The target is a DUF1858 domain-containing protein from Eubacteriales.

Target sequence: MKFNSRTKATEIMNEYPWLLDELIKVDGRFKAAKSPVGKIMLKNATVADICKFAKVDEGTLLENLEKFVKDHENK

Starting antibody Fv, with its heavy chain (HC) and light chain (LC) each numbered sequentially: VH: QVQLVQSGAEVKKPGASVKVSCKAFGYTFTDYVIHWVRQAPGQGLEWVGWIIPEDGETNYAQKFQGRVTMTRDTSISTAYMELSRLRSDDTAVYYCARLTSISTEGDIWGQGTMVTVSS VL: DIQMTQSPSSVSASVGDRVTIACRASESILPFLNWYQQRPGKAPQLLIYAANDLESGVPSRFSGSGSGTDFTLTINSLQPEDFATYYCQQIGSETFTFGGGTKLEIK

Folding the sequences together gives this model.
């Protein structure tokens, strides 16, 4: 799928259920998605909301999402 | 008025269990996580675990795995913590709290429940 | 569980002093670190969330900073009401952990 700042976290997780574990390997801050606060926040969060919550650069996150999906699909 | 009200002080013998209640007022109980934190006399804060009231999902500190059970009754907006096989070093004030990482609403703490474990 | 090491365990200071309290996590948790203040006989109160964001109503003399695993709370120009115990807390995983606390005492 195409990723942008308005893409919903639930859309990403439904399409790519493996992706969170790959993000955690690259940056441990994404472990917070498994925290109780993270679970509540992600129900309605966009990529933009995730970046505010985790203090992550949006451009970098979008690039990583596209790279991980491309790399996974080529396997 | 937003508040958390806990059950009263308990005195227990080693080997017993205790169940502490925490009733929420003034907010939607199922929208927020409830944490349990204890503080032994003169000691620091120790996180025990959390419960998500909406679905009952829990997670416990490793130290308490196998001895603690957290439950809730959403019909009366009440969370519970039960600690089994009590020993003297479980003597502490036990707090329930609605802790948030989002500052717009702030933290809400119960008044604390003293649990004393003595022979 | 992520271990939180807080230092010093106590510090003695005077009104007007600057105090720095350190907290170290056993794994990277940035930005998911909170700072709490606890006055005697009271429940803890949130001061700083997300490593460096002040809770509403907290005076600007409090500041937080950190990277990866190393975090600090700084109090500039201590006031009489700042003599309390301070705790860091990580919220960056499935479990939470408090630091051991730092008691700030009047000199």
């Amino acid at each position: 799928m195409k990723f942008n700042s308005r893409t919903k976290a639930t859309e990403i997780m439904n399409e790519y259920p493996w992706l969170l574990d790959e993000l955690i390997k690259v940056d441990g801050r994404f472990k917070a998605a498994k925290s109780p606060v993270g679970k509540i926040m992600l129900k309605n969060a966009t990529v933009a909301d995730i970046c505010k919550f985790a203090k992550v650069d949006e451009g970098t996150l979008l690039e990583n999402l596209e790279k991980f999906v491309k790399d996974h699909e080529n396997k | 008025q937003v508040q958390l009200v806990q059950s009263g002080a308990e005195v227990k013998k080693p080997g017993a269990s205790v169940k502490v209640s925490c009733k929420a007022f003034g907010y939607t109980f199922t929208d927020y996580v409830i944490h349990w934190v204890r503080q032994a006399p003169g000691q620091g804060l120790e996180w025990v675990g959390w419960i998500i009231p909406e679905d009952g999902e829990t997670n416990y500190a490793q130290k308490f795995q196998g001895r603690v059970t957290m439950t809730r009754d959403t019909s009366i907006s009440t969370a519970y913590m039960e600690l089994s096989r009590l020993r003297s070093d479980d003597t502490a004030v036990y707090y329930c709290a609605r802790l948030t990482s989002i500052s717009t609403e702030g933290d809400i703490w119960g008044q604390g429940t003293m649990v004393t474990v003595s022979s | 569980d992520i271990q939180m090491t807080q230092s010093p365990s106590s510090v003695s200071a005077s009104v007007g002093d600057r105090v720095t309290i350190a907290c170290r996590a056993s794994e990277s948790i940035l930005p998911f670190l909170n700072w709490y203040q606890q006055r005697p006989g009271k429940a803890p109160q949130l001061l700083i969330y997300a490593a460096n964001d002040l809770e509403s109503g907290v005076p600007s003399r409090f500041s937080g900073s950190g990277s990866g695993t190393d975090f600090t709370l700084t109090i500039n120009s201590l006031q009489p009401e700042d003599f309390a115990t301070y705790y860091c807390q990580q919220i960056g995983s499935e479990t939470f952990t408090f630091g051991g606390g730092t008691k700030l005492e009047i000199k």

All structures and binding effects here are model predictions, and experiments might show something different.

## Mutant 1

Problem: What does LC D53Y/S93T do to the starting design, our first incumbent?

Solution: It is predicted to weaken binding, so the incumbent stays. Tyrosine cannot keep the salt bridge from LC Asp53 to target Lys55, probably a greater loss than altering LC Ser93, which only grazes target Ser35. The mutant cannot be placed reliably.

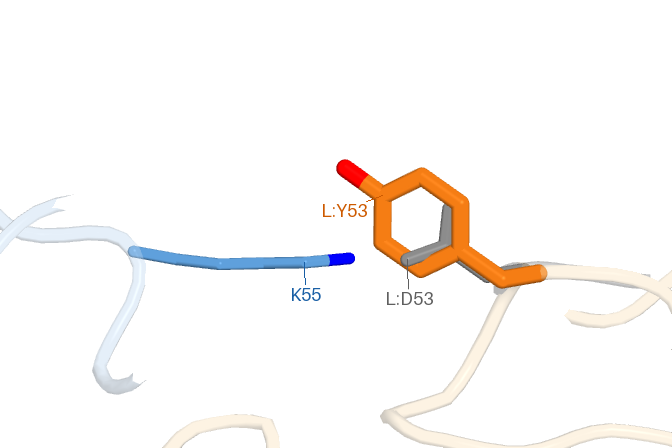
LC D53Y overlaid on the earlier pose, with the old side chain gray, the new one orange and target Lys55 blue. Each close-up shows one of several predicted models, with close polar atoms joined by dashes; the text counts only contacts that most of the models share.

## Mutant 2

Problem: How does HC W50I/E54T compare with the incumbent?

Solution: Predicted binding is about the same, and the incumbent stays. HC position 50 stops packing against target Pro36, and HC position 54 loses its salt bridge to target Lys43. A shift in pose may compensate: HC Asp31 takes over that bridge, and HC Ile52 meets target Val37.

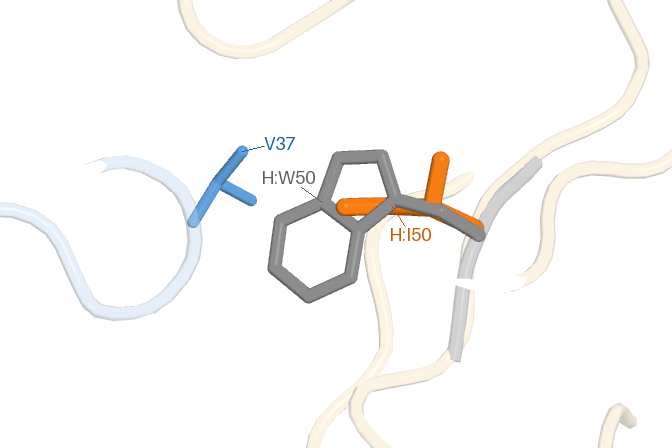
HC W50I near target Val37, with the old binder overlaid on the new pose.

## Mutant 3

Problem: What would you expect from LC P31R/N52Y?

Solution: The calculation disfavors it. LC Pro31 rests against target Arg29, Ala54 and Lys55, and LC Asn52 hydrogen-bonds to that lysine. Arginine may be repelled by these positive neighbors and tyrosine may break the bond, but the mutant's pose is too uncertain to tell.

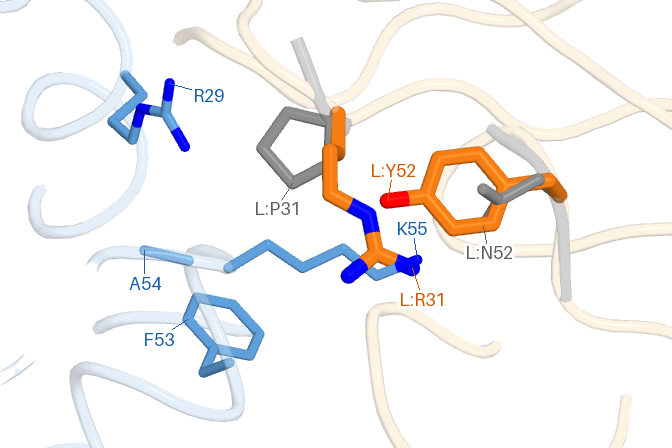
LC P31R/N52Y on the earlier pose, beside target Arg29, Phe53, Ala54 and Lys55.

## Mutant 4

Problem: LC L30Y/I91S enlarges one side chain and shrinks another. What follows?

Solution: The modelled interaction gets stronger, making this the incumbent. LC Tyr30 brushes target Arg29, as leucine does, and also reaches target Lys55. LC position 91 grazes target Ser35 either way. Such light contacts do not explain the gain.

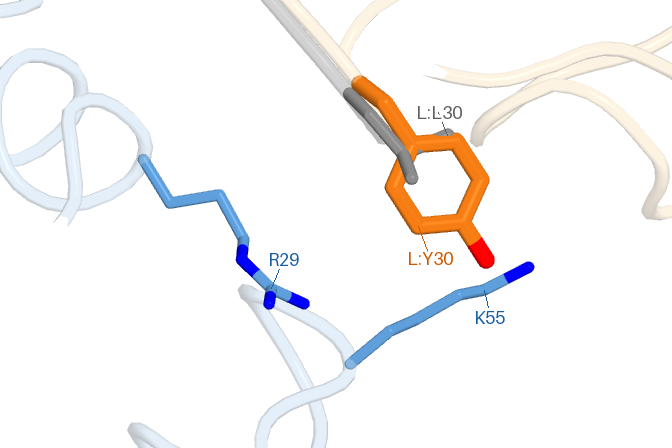
LC L30Y beside target Arg29 and Lys55.

## Mutant 5

Problem: How does HC Y32F fare alongside LC D53K?

Solution: This mutant is expected to be a much weaker binder. Either ring at HC position 32 just brushes target Ile40. The charge reversal is the likelier cause, since it removes the salt bridge to target Lys55 and leaves LC Lys53 without a steady partner. LC Pro31 also loses its packing.

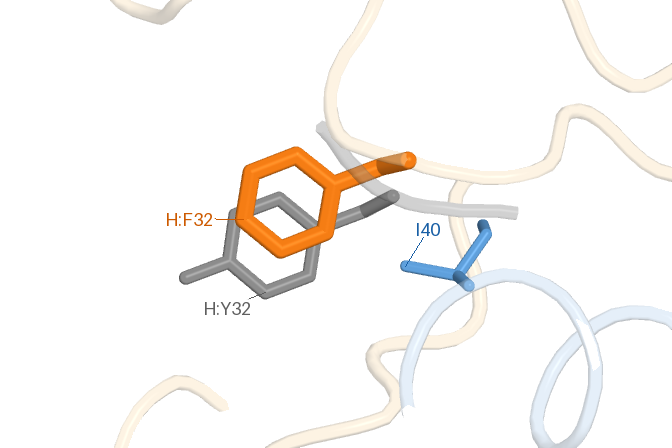
HC Y32F beside target Ile40.

## Mutant 6

Problem: What happens with LC P31E/F32Q?

Solution: Predicted binding weakens sharply, and no dependable pose emerges. In the incumbent, LC Pro31 and Phe32 together cover target Arg29, Ala32, Phe53, Ala54 and Lys55. Flexible polar side chains probably replace those rings poorly.

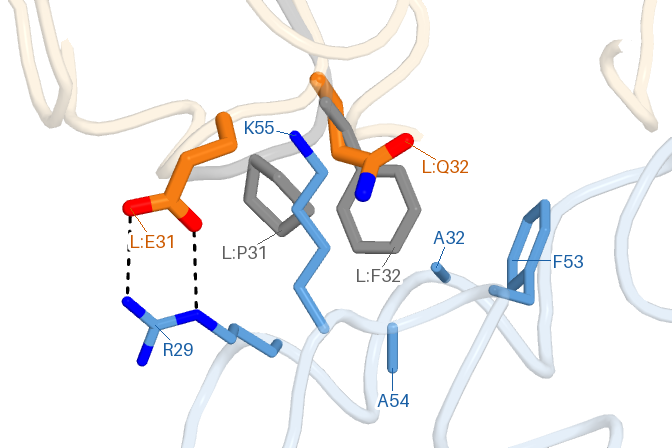
LC P31E/F32Q with target Arg29, Ala32, Phe53, Ala54 and Lys55.

## Mutant 7

Problem: And what of LC P31N/F32M, at the same positions?

Solution: It too is strongly disfavored by the calculation, with its placement unresolved. Methionine is hydrophobic but lacks a flat ring, which suggests that shape matters beside target Phe53 and Ala54, although LC Asn31 may share the blame.

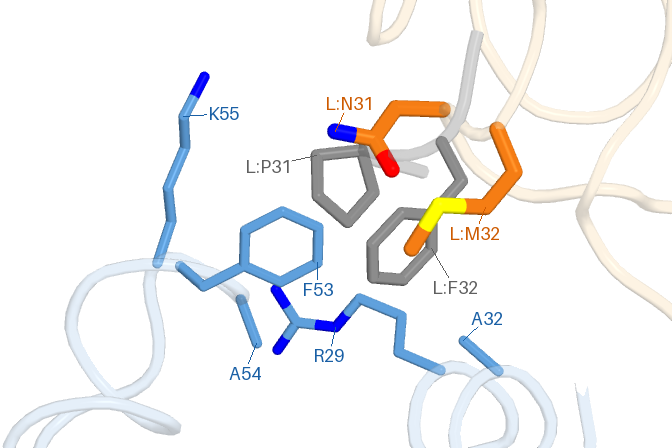
LC P31N/F32M with target Arg29, Ala32, Phe53, Ala54 and Lys55.

## Mutant 8

Problem: Where does HC W50L with LC S91Y rank?

Solution: The modelled interaction is essentially unchanged, so the incumbent stays. HC Leu50 still packs against target Pro36, while LC position 91 trades a light touch on target Ser35 for one on target Phe53. New packing between LC Phe96 and target Val37 may offset losses elsewhere, including the salt bridge from LC Glu27 to target Lys31.

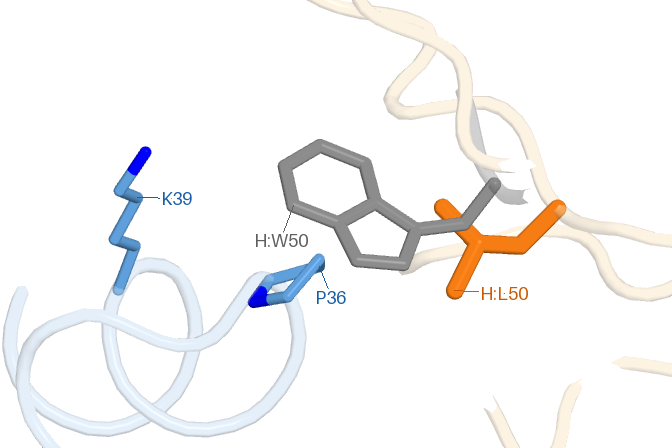
HC W50L beside target Pro36 and Lys39.

## Mutant 9

Problem: What comes of pairing HC T104K with LC P31S?

Solution: The pair is predicted to strengthen binding and is carried forward. LC Ser31 gives up proline's packing on target Arg29 and Ala54, keeps target Lys55, and hydrogen-bonds to the backbone of target Phe53. Serine can donate such a bond, whereas proline cannot. HC position 104 has no steady contact before or after.

The pose also shifts: HC Val33 and Trp50 meet target Val37, HC Asp31 pairs with target Lys43, and salt bridges to target Lys31 and Lys39 disappear. The gain may reflect this whole rearrangement.

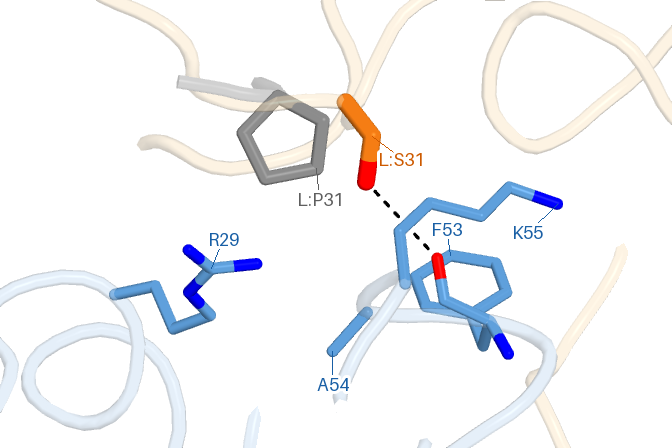
LC P31S beside target Arg29, Phe53, Ala54 and Lys55.

## Mutant 10

Problem: HC T100V/S103G removes two hydroxyls from CDR-H3. What is the effect?

Solution: The calculation favors it, and it becomes the incumbent. HC position 100 still grazes target Met41, while the light contact of HC position 103 moves from target Lys43 to Asp49. Glycine may help the loop settle, but the contacts offer no clear explanation.

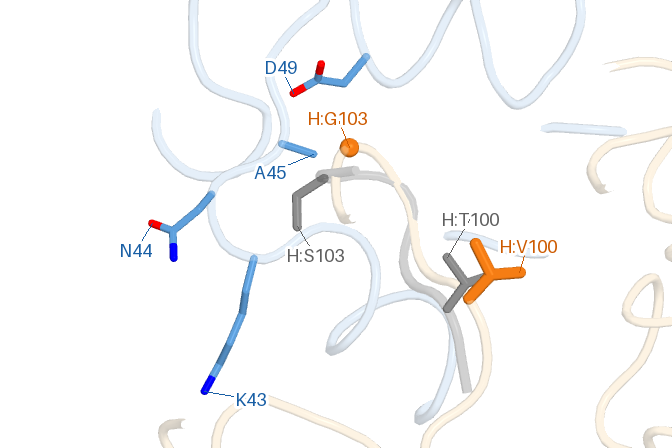
HC T100V/S103G with target Lys43, Asn44, Ala45 and Asp49.

## Mutant 11

Problem: Which way does LC Y30T/E94H move the prediction?

Solution: The modelled interaction gets much weaker. By now LC Tyr30 lies against target Gly28 and Arg29, and LC Glu94 against target Ser35. Threonine may be too short to replace the ring, and histidine may fit poorly, though there is no reliable pose to check.

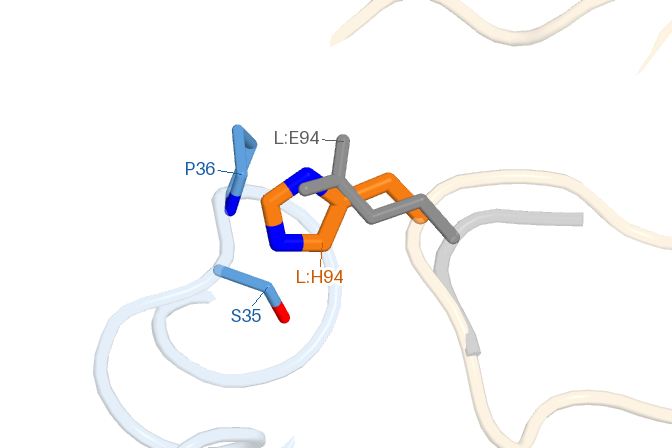
LC E94H beside target Ser35 and Pro36.

## Mutant 12

Problem: How about HC S101P with LC F32Y?

Solution: Expect a weaker binder, despite some added contacts. HC Pro101 packs more closely than serine on target Met41 and Phe53. LC Tyr32 keeps target Phe53 and Ala54 but exchanges packing on target Arg29 for a hydrogen bond to its backbone. Meanwhile HC Ile102 loses target Ile50, a hydrophobic contact that may outweigh those additions.

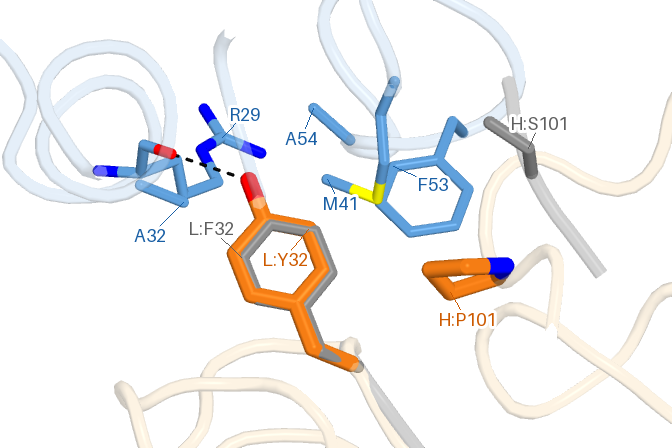
HC S101P and LC F32Y with target Arg29, Ala32, Met41, Phe53 and Ala54.

## Mutant 13

Problem: HC I102W and LC A50Y each add an aromatic side chain. What results?

Solution: Binding is predicted to weaken greatly, and the pose becomes uncertain. HC Ile102 nestles among target Met41, Leu42, Ala45, Asp49, Ile50 and Phe53. LC Ala50 touches target Phe53, and its backbone hydrogen-bonds to target Lys55. One or both sites probably lack room for a large ring.

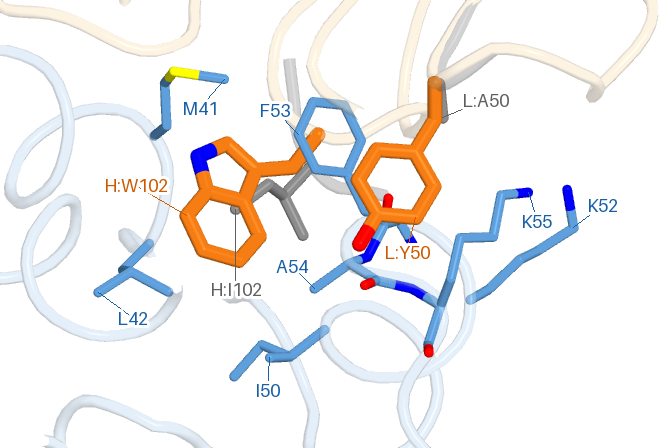
HC I102W and LC A50Y on the earlier pose, with target residues including Met41, Ile50, Phe53 and Lys55.

## Mutant 14

Problem: What does HC S101F do together with LC Y30F?

Solution: The combination is disfavored by the calculation. LC Phe30 preserves the packing on target Gly28 and Arg29, and HC Phe101 replaces serine's light touches with packing on target Ile40 and Met41. However, HC Ile102 loses target Ala45 and Ile50. As with proline, a bulkier residue at HC position 101 may unseat its neighbor.

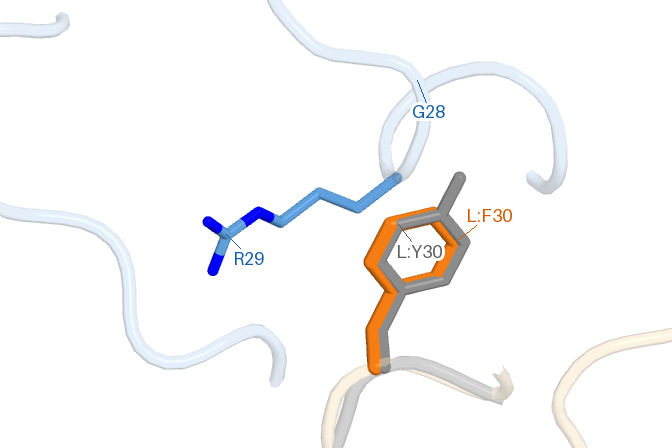
LC Y30F beside target Gly28 and Arg29.

## Mutant 15

Problem: How would you rank HC V100Y with LC A50K?

Solution: It is expected to bind far more weakly. HC position 100 goes from grazing target Met41 to packing on target Phe53. LC Lys50 still touches that ring but loses the backbone hydrogen bond to target Lys55, and LC Phe32 loses target Phe53 and Ala54. The larger residues plausibly crowd this patch.

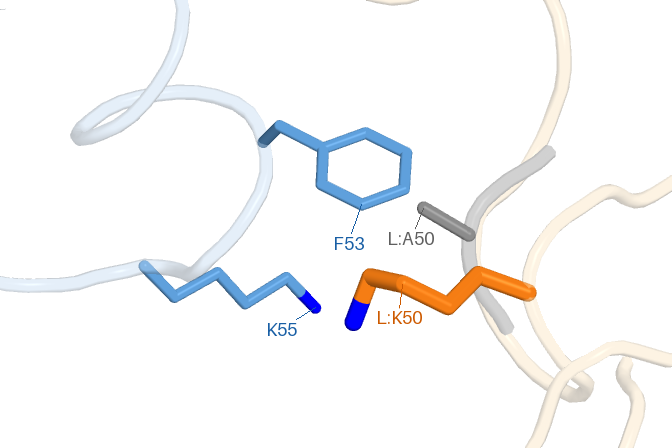
LC A50K beside target Phe53 and Lys55.

## Mutant 16

Problem: HC E57K reverses a charge, and LC S91I restores a starting residue. What happens?

Solution: The modelled interaction strengthens, giving a new incumbent. HC position 57 packs against target Pro36 with either charge. LC Ile91 reaches target Phe53, whereas serine has no steady contact. LC Tyr49 joins it there, and HC Ser101 hydrogen-bonds to the backbone of target Met41. Fuller burial of target Phe53 may explain the gain, though neither mutation is tested alone.

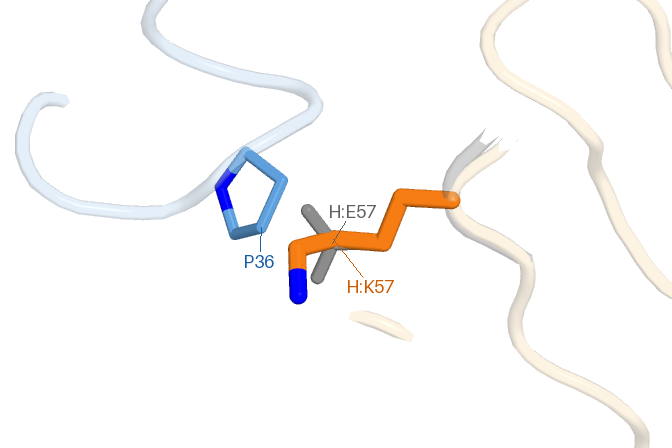
HC E57K beside target Pro36.

## Mutant 17

Problem: What do you predict for LC Y30D/F32V?

Solution: The calculation strongly disfavors it. LC Asp30 keeps target Arg29 but loses target Gly28, while LC Val32 keeps target Phe53 but loses target Arg29 and Ala54. LC Ile91 also leaves target Phe53, and LC Asp53 loses a salt bridge to target Lys52. The aromatic rings may therefore support the wider LC interface.

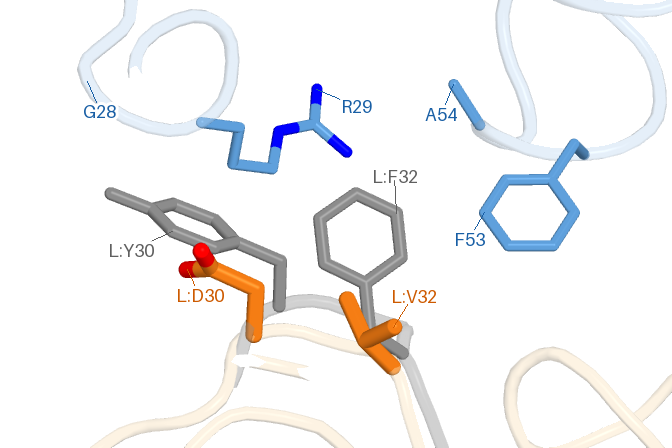
LC Y30D/F32V with target Gly28, Arg29, Phe53 and Ala54.

## Mutant 18

Problem: How does LC Y30Q/F96I compare?

Solution: Predicted binding is much weaker, with no trustworthy placement. The mutations remove the LC Tyr30 ring from target Gly28 and Arg29, and the LC Phe96 ring from target Val37. Glutamine and isoleucine probably cover these surfaces less well.

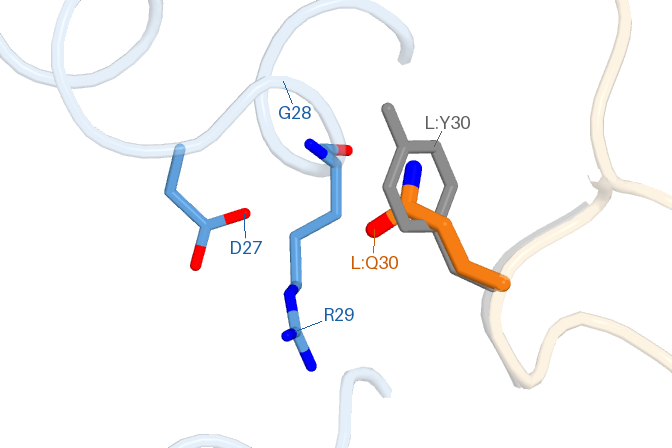
LC Y30Q on the earlier pose, beside target Asp27, Gly28 and Arg29.

## What the target wants

Mutant 16 is the best design overall and is predicted to bind far more strongly than the start. It carries HC E57K/T100V/S103G/T104K and LC L30Y/P31S.

Final sequence: VH: QVQLVQSGAEVKKPGASVKVSCKAFGYTFTDYVIHWVRQAPGQGLEWVGWIIPEDGKTNYAQKFQGRVTMTRDTSISTAYMELSRLRSDDTAVYYCARLVSIGKEGDIWGQGTMVTVSS VL: DIQMTQSPSSVSASVGDRVTIACRASESIYSFLNWYQQRPGKAPQLLIYAANDLESGVPSRFSGSGSGTDFTLTINSLQPEDFATYYCQQIGSETFTFGGGTKLEIK

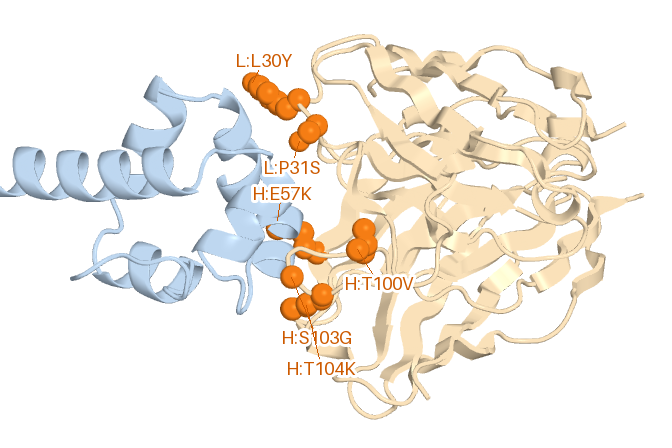
The final complex, with the target pale blue, the binder pale orange and side chains that differ from the start as orange spheres.

The predictions favor a close hydrophobic fit around target Phe53, supplied by aliphatic HC Ile102 and LC Ile91, aromatic LC Phe32 and Tyr49, and small LC Ala50. Nearby, they favor an aromatic ring at LC position 30 against target Gly28 and Arg29, with serine at LC position 31. HC Val33, Trp50 and Ile52, together with LC Phe96, cover a second nonpolar patch at target Pro36, Val37 and Ile40. HC position 50 tolerates leucine or isoleucine, at least in earlier designs.

Around this packing, the favored design sets acids against lysines: LC Asp53 against target Lys52 and Lys55, and HC Asp31 and Glu54 against target Lys43.

Since every mutant carries two mutations, rules for single positions remain inferences. With that caution, the predictions argue against removing the LC Asp53 charge, losing the rings at LC positions 30, 32 and 96, or placing bulky residues at LC position 50 and HC positions 100 to 102.